How does a small protein grip a surface that mixes bulky aromatic rings with charged loops? This site on nitrilotriacetate monooxygenase component B, from Ornithinimicrobiaceae, offers tryptophans on a helix, flanked by arginines and aspartates. Rings favor burial, while charges need water or a partner, and our helical minibinder has to accommodate both. Nothing here is measured in a lab: structures and outcomes alike are computed.

Target: MTPGGPTPEPVDPAVYRLAMGRFASGVAVVTARLRGHDVALTVDTLTSVSLDPVLLLVSLHPEARVLEAVEDGSPLGISVLTSRQRWVAEWLGEVGRPLHDQLGRVPHHHGPATGTALVDDALATFECRTVDVREAGDHHLVLGEVVALEARPTDNGALVHYRGRLGELR

Starting binder: RLRPEDIDYPNDLYGFLYEFFGPDGISDEDFRAMMAQVDAEDAAASAGLSEEERRAQFRANGREYLTSAAEMLGSDELLAAL

Here is the predicted structure of the unmutated complex.
């Protein structure tokens, strides 16, 4: 008898991705400062972690400029997108964009607490100090303590990622 | 998808143009110049207005903003679509 039983076979990542797509998620833009430039990336990996202290978490792939920035000590900005901001999500959804002027086409302002970029007219914005960055398989987890936030009173719906597609919840 | 009558904020106008031309159909320089012009026009037109009033005024002028953008970009295709 084998102690502890046999190790299960690994799950197929393609099947996992398909199944995980059934978990509808909001869509956010994550921002940071890298060598004096704003860097940004669309994510659907934002999650609430704690209310005391107030913590949130995002998962970032290793090629993200935002990851490079937070590893260099940058604070973190988060902008939760409305249903009218699908174009923002699409524009900021690709990695490998040039370092300069990533937000040049996106209406934005800089947060008063951290100076990180925040997308104008977002449903909610958060500014975070970076608490921890941890490698987790082929991604990194970034833990942020929320130091400022705003929730916008609006009748716009939320942008939602579901089964690999962008849609909305009203 | 955004329509000309659905434009309540400058962000909506930029979303319309993004969808109309695609991500590479307007140069970064032209996009920024257009954003600066719209921001200046909106700031002048909305001085002293509440957020709700500014939204209503922007919505009323949405086609005019799109027409101005089309003229700045030299786009007969966009003009024809309006």
């Amino acid at each position: 008898m084998t102690p502890g039983g046999p190790t299960p076979e690994p799950v197929d990542p393609a099947v996992y991705r398909l199944a995980m797509g059934r978990f509808a998620s909001g869509v956010a833009v994550v921002t940071a400062r890298l060598r004096g430039h704003d860097v940004a990336l669309t994510v659907d990996t934002l999650t609430s972690v704690s209310l005391d202290p107030v913590l949130l978490l995002v998962s970032l792939h290793p090629e993200a400029r935002v990851l490079e920035a937070v590893e260099d000590g940058s604070p973190l900005g988060i902008s939760v997108l409305t249903s009218r901001q699908r174009w923002v999500a699409e524009w900021l959804g690709e990695v490998g964009r040039p370092l300069h002027d990533q937000l040049g086409r996106v209406p934005h302002h800089h947060g008063p607490a951290t100076g990180t970029a925040l997308v104008d007219d977002a449903l909610a914005t958060f500014e975070c100090r970076t608490v921890d960055v941890r490698e987790a398989g082929d991604h990194h987890l970034v833990l942020g303590e929320v130091v400022a936030l705003e929730a916008r009173p609006t009748d716009n719906g939320a942008l939602v990622h579901y089964r690999g597609r962008l849609g909305e919840l009203r | 998808r955004l329509r000309p009558e659905d434009i309540d904020y400058p962000n909506d106008l930029y979303g319309f143009l993004y969808e109309f031309f695609g991500p590479d159909g307007i140069s970064d320089e032209d996009f920024r110049a257009m954003m600066a012009q719209v921001d200046a026009e909106d700031a002048a037109a909305s001085a002293g207005l509440s957020e709700e009033e500014r939204r209503a005024q922007f919505r009323a002028n949405g086609r005019e903003y799109l027409t101005s953008a089309a003229e700045m970009l030299g786009s007969d295709e966009l003009l024809a679509a309006l």

Each mutant is built on the running best and compared with it. Mutated residues always belong to the binder.

## Asp6 to Trp, Arg32 to Ser, Arg55 to His

The backbone of loop residue Asp6 hydrogen-bonds to target Arg84. Arg32, in helix 2, and Arg55, in helix 3, form salt bridges with target Asp101 and Asp155. This mutant should bind much less avidly than the running best. No reliable pose emerges. Losing the arginines' charge pairing is a plausible cause, though the mutations cannot be judged separately.

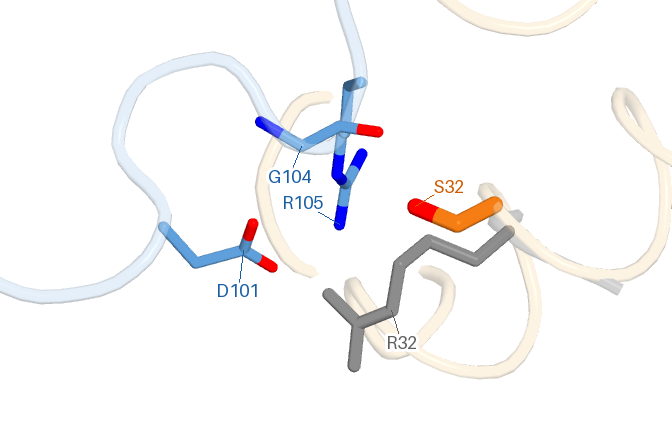
Arg32 to Ser, overlaid on the earlier pose near target Asp101, Gly104 and Arg105, with the old side chain gray, the new one orange and target residues blue. Here and below, any dashes link polar atoms that lie close in one sampled model; the text follows the consensus of the predictions, so the two can differ.

## Asn11 to Gln, Phe31 to Ile, Glu51 to Ala

Asn11, in helix 1, rests against target Gln85 and Trp87 and hydrogen-bonds to the latter. Phe31 leans on target Arg105, and Glu51 pairs with target Arg152. Predicted affinity falls sharply, leaving the binder's placement uncertain. A longer amide, a missing ring or a lost charge could each contribute.

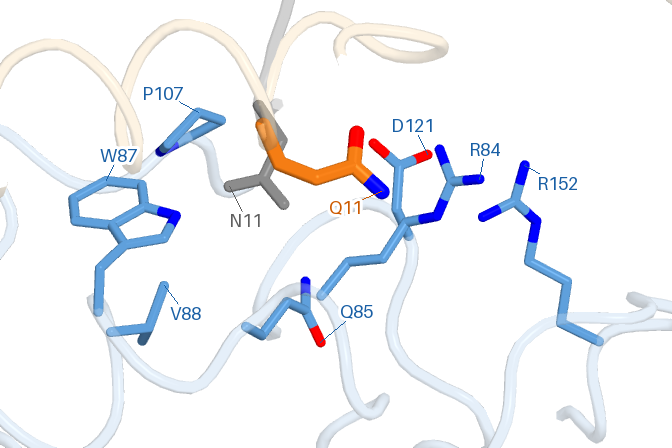
Asn11 to Gln, overlaid on the earlier pose near target Arg84, Gln85 and Trp87.

## Met34 to Val

Met34 sits in helix 2, with no lasting target contact. The mutation improves predicted binding and is carried forward. Valine also stays clear of the target, but binder Tyr18 now touches target Glu90, and binder Arg32 settles against target Asp101. The effect looks indirect, perhaps a shift in the binder's own packing.

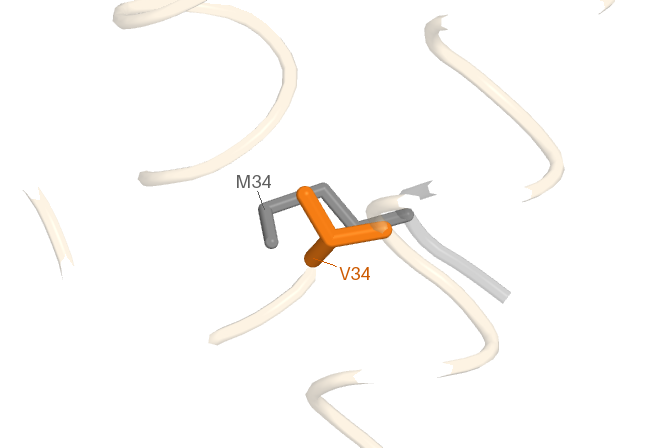
Met34 to Val, with no target residue close enough to draw.

## Asp12 to Pro

Asp12, in helix 1, lies against target Arg84 and forms a salt bridge with it. As a result of this mutation, much of the predicted affinity is lost, and no convincing complex forms. Proline has neither a negative charge nor a backbone NH, so it may disrupt both the bridge and the helix.

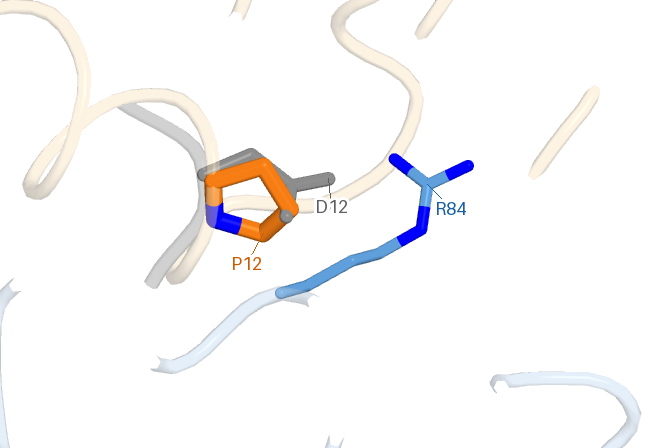
Asp12 to Pro beside target Arg84.

## Arg32 to Phe, Glu51 to Leu

Arg32 touches target Gly104 and pairs with target Asp101, while Glu51 pairs with target Arg152. The mutant should bind far less avidly, and its pose is unresolved. Hydrophobic side chains cannot replace salt bridges, which may explain the drop, though either mutation could dominate.

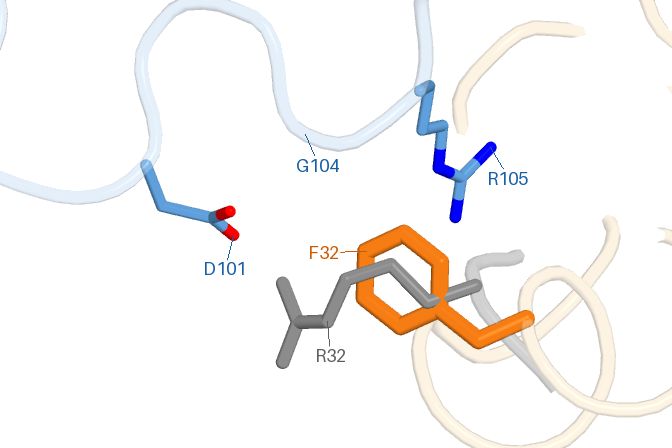
Arg32 to Phe near target Asp101, Gly104 and Arg105.

## Pro23 to Asn

In the loop after helix 1, Pro23 sits against target Trp91, and its backbone hydrogen-bonds to target Arg105. Computed affinity is greatly reduced, with no dependable pose. Proline stiffens a loop and stacks well on aromatic rings, and flexible, polar asparagine probably does neither job as well.

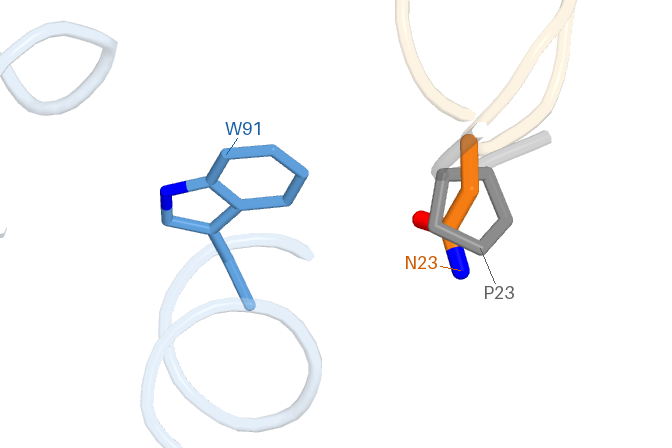
Pro23 to Asn beside target Trp91.

## Asn11 to Tyr, Tyr14 to Leu, Tyr18 to Gly

These helix 1 residues all touch target Trp87. Asn11 also hydrogen-bonds to the target's Arg84 backbone, Tyr14 reaches target Pro107, and Tyr18 meets target Glu90 and Trp91. The combination severely weakens predicted binding, and the binder finds no clear seat. Reshaping so much of the surface around Trp87 likely spoils the fit.

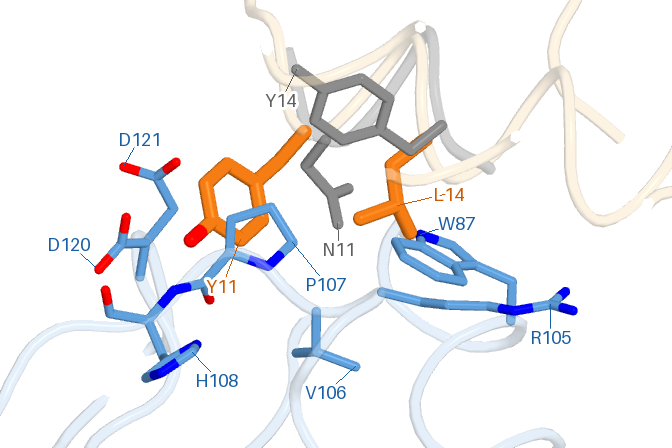
Asn11 to Tyr and Tyr14 to Leu, overlaid on the earlier pose near target Trp87, Pro107 and Asp121.

## Asp12 to Gln, Pro23 to Leu, Phe31 to Lys

Asp12 pairs with target Arg84, Pro23 contacts target Trp91 and Arg105, and Phe31 also lies on Arg105. With these mutations, a great deal of modelled affinity is lost, along with any trustworthy pose. Possible causes include the missing acid, a looser loop and repulsion between lysine and Arg105.

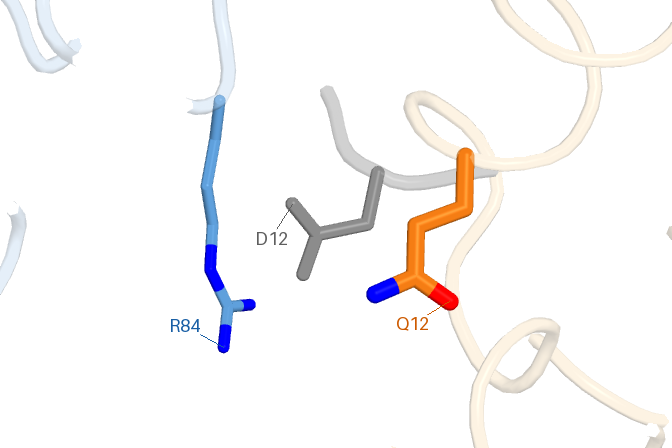
Asp12 to Gln, overlaid on the earlier pose beside target Arg84.

## Asp6 to Glu, Met35 to Arg

Asp6 by now only grazes target Arg84. Met35, in helix 2, rests on target Arg105 and Pro107. This mutant should bind more avidly, and it becomes the running best.

The Glu6 backbone hydrogen-bonds to Arg84. Arg35 keeps methionine's contacts, adds target Val106 and hydrogen-bonds to the target's Gly104 backbone. Elsewhere, binder Phe31 reaches target Trp87, and binder Arg55 regains its bridge to target Asp155. A long side chain with a polar tip seems to suit position 35, but the credit cannot be divided between the mutations.

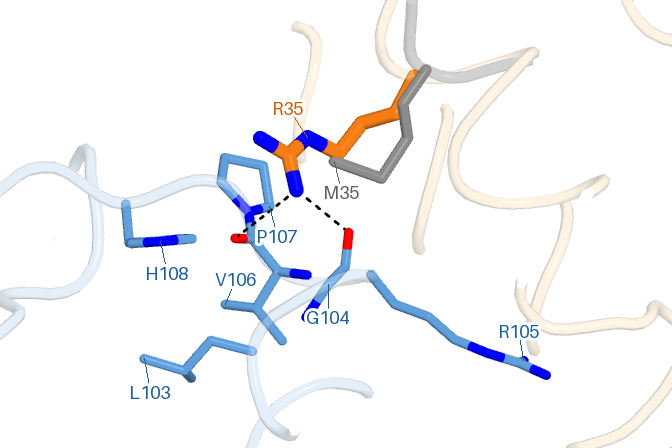
Met35 to Arg along the target loop from Leu103 to His108.

## Tyr9 to Ser

Tyr9, in the loop before helix 1, brushes target Arg84, Asp121 and Asn156. Predicted affinity improves, and the mutation is kept. Serine only skims Asp121. Binder Asn11 gains packing on target Trp87 and Tyr18 hydrogen-bonds to target Glu90, but other contacts disappear, including Asn11's bond to Arg84 and Phe31's touch on Trp87. Removing a bulky ring may let the binder resettle, though the contacts give no clear explanation.

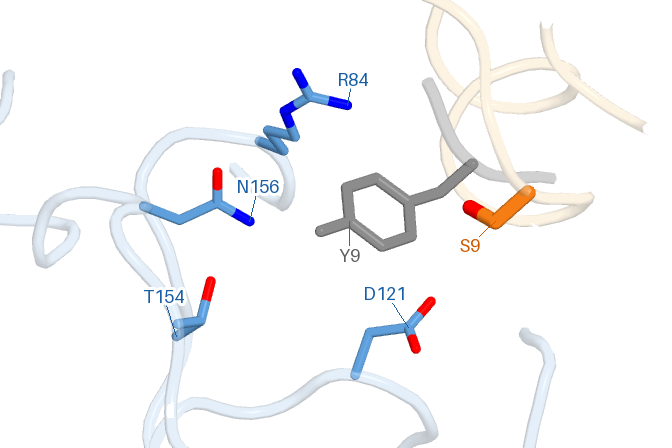
Tyr9 to Ser near target Arg84, Asp121, Thr154 and Asn156.

## Pro10 to Gly

Pro10, at the start of helix 1, makes glancing contact with target Pro107. The mutation has essentially no effect on predicted binding, so proline stays. Glycine makes no lasting contact, and gains and losses elsewhere appear to cancel: binder Arg32 recovers its bridge to target Asp101, for example, while Tyr18 loses its bond to Glu90.

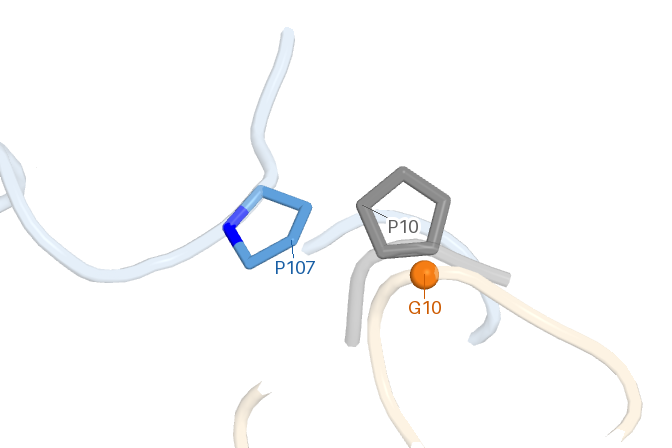
Pro10 to Gly near target Pro107.

## Ser9 to His, Asp12 to Gln, Pro23 to Met

Ser9 lightly touches target Asp121, Asp12 pairs with target Arg84, and Pro23 now only brushes target Trp91 and Arg105. Expected affinity drops steeply, and the pose becomes unreliable. This fits the earlier losses on replacing Asp12 or Pro23, although histidine may contribute too.

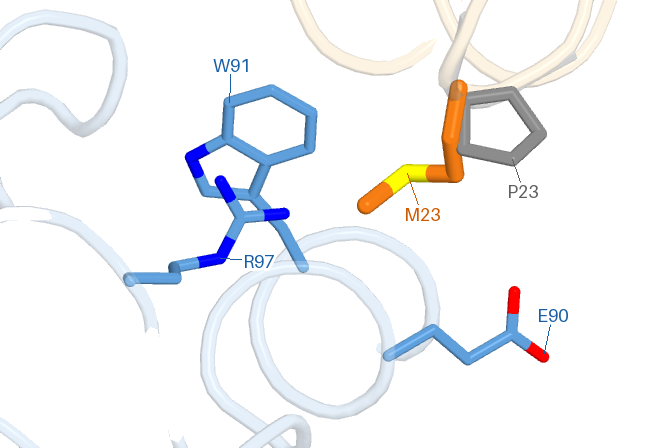
Pro23 to Met, overlaid on the earlier pose near target Glu90, Trp91 and Arg97.

## Arg35 to Lys, Ala47 to Glu, Gly62 to Ala

Arg35 hydrogen-bonds to the target's Gly104 backbone. Neither Ala47, in a loop, nor Gly62, in helix 3, keeps contact with the target. The mutant should bind more avidly, and all three mutations go forward.

Lys35 trades the hydrogen bond for packing on target Arg105 and Pro107, so that bond seems dispensable. Binder Asn11 regains its bond to Arg84 and Arg32 its bridge to Asp101, while Tyr18 lets go of Glu90. Glu47 and Ala62 remain off the interface. Alanine may steady its helix, but no mutation's contribution is isolated.

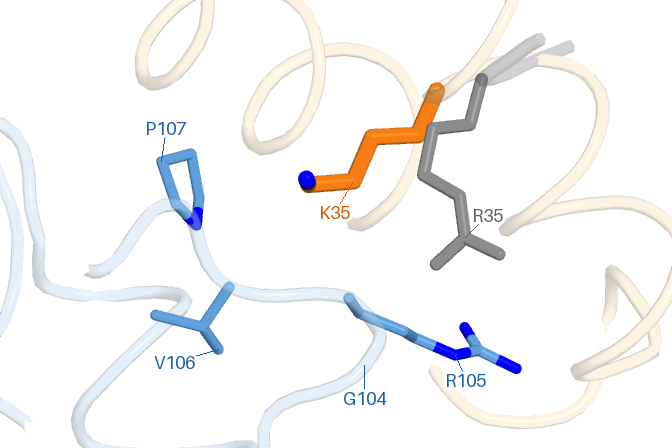
Arg35 to Lys beside target Gly104, Arg105, Val106 and Pro107.

## Tyr18 to Glu

Tyr18 lies against target Trp87 and Trp91. Predicted affinity is reduced, so tyrosine stays. Glutamate still touches Trp87 and forms a salt bridge with target Arg105, but it gives up Trp91. Binder Pro23 also leaves Trp91, Lys35 leaves Pro107, and Asn11 loses its bond to Arg84. The new charge pair apparently cannot make up for the lost aromatic packing.

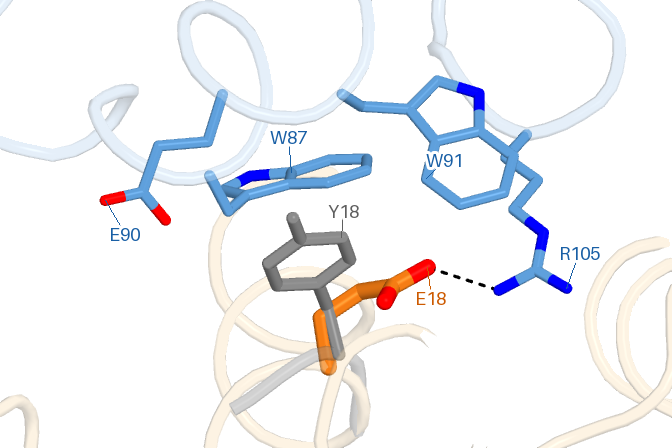
Tyr18 to Glu among target Trp87, Glu90, Trp91 and Arg105.

## Gly15 to Asp

Gly15, in helix 1, just grazes target Trp87. The mutation greatly weakens predicted binding, and no credible pose remains. Glycine probably leaves room for the tryptophan, whereas aspartate would push bulk and charge against it.

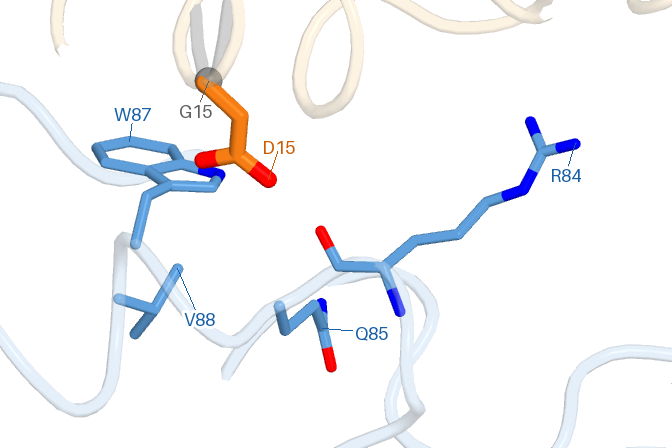
Gly15 to Asp, overlaid on the earlier pose near target Arg84, Gln85, Trp87 and Val88.

## What this target wants

The best design overall carries Glu6, Ser9, Val34, Lys35, Glu47 and Ala62. It has a confidently modelled interface and is predicted to bind far better than the starting binder.

Final binder: RLRPEEIDSPNDLYGFLYEFFGPDGISDEDFRAVKAQVDAEDAAASEGLSEEERRAQFRANAREYLTSAAEMLGSDELLAAL

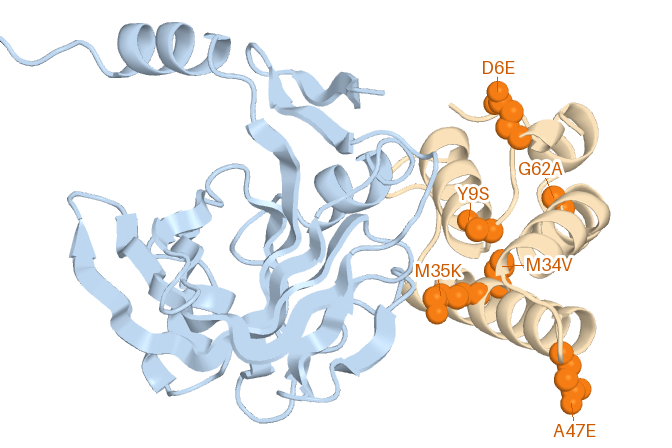
The final complex, with the target pale blue, the binder pale orange and side chains that differ from the start as orange spheres.

The predictions favor a close-fitting cover for target Trp87 and Trp91: an aromatic ring at binder position 18, proline at 23 and tiny glycine at 15. Asn11's hydrogen bonds and Tyr14's ring complete this patch, though those residues are only changed in combination.

Around it, the favored design matches charges. Binder Asp8 and Asp12 meet target Arg84, Asp28 meets Arg105, Arg32 meets Asp101, and Glu51 meets Arg152. Binder Phe31 rests on target Arg105, and a long side chain at 35 spans Arg105 and Pro107. Away from these anchors, serine is preferred over tyrosine at 9, and valine over methionine at 34.

The predictions argue against crowding Trp87, replacing Pro23, putting proline at 12, stripping away charge pairs, or trading the ring at 18 for a salt bridge.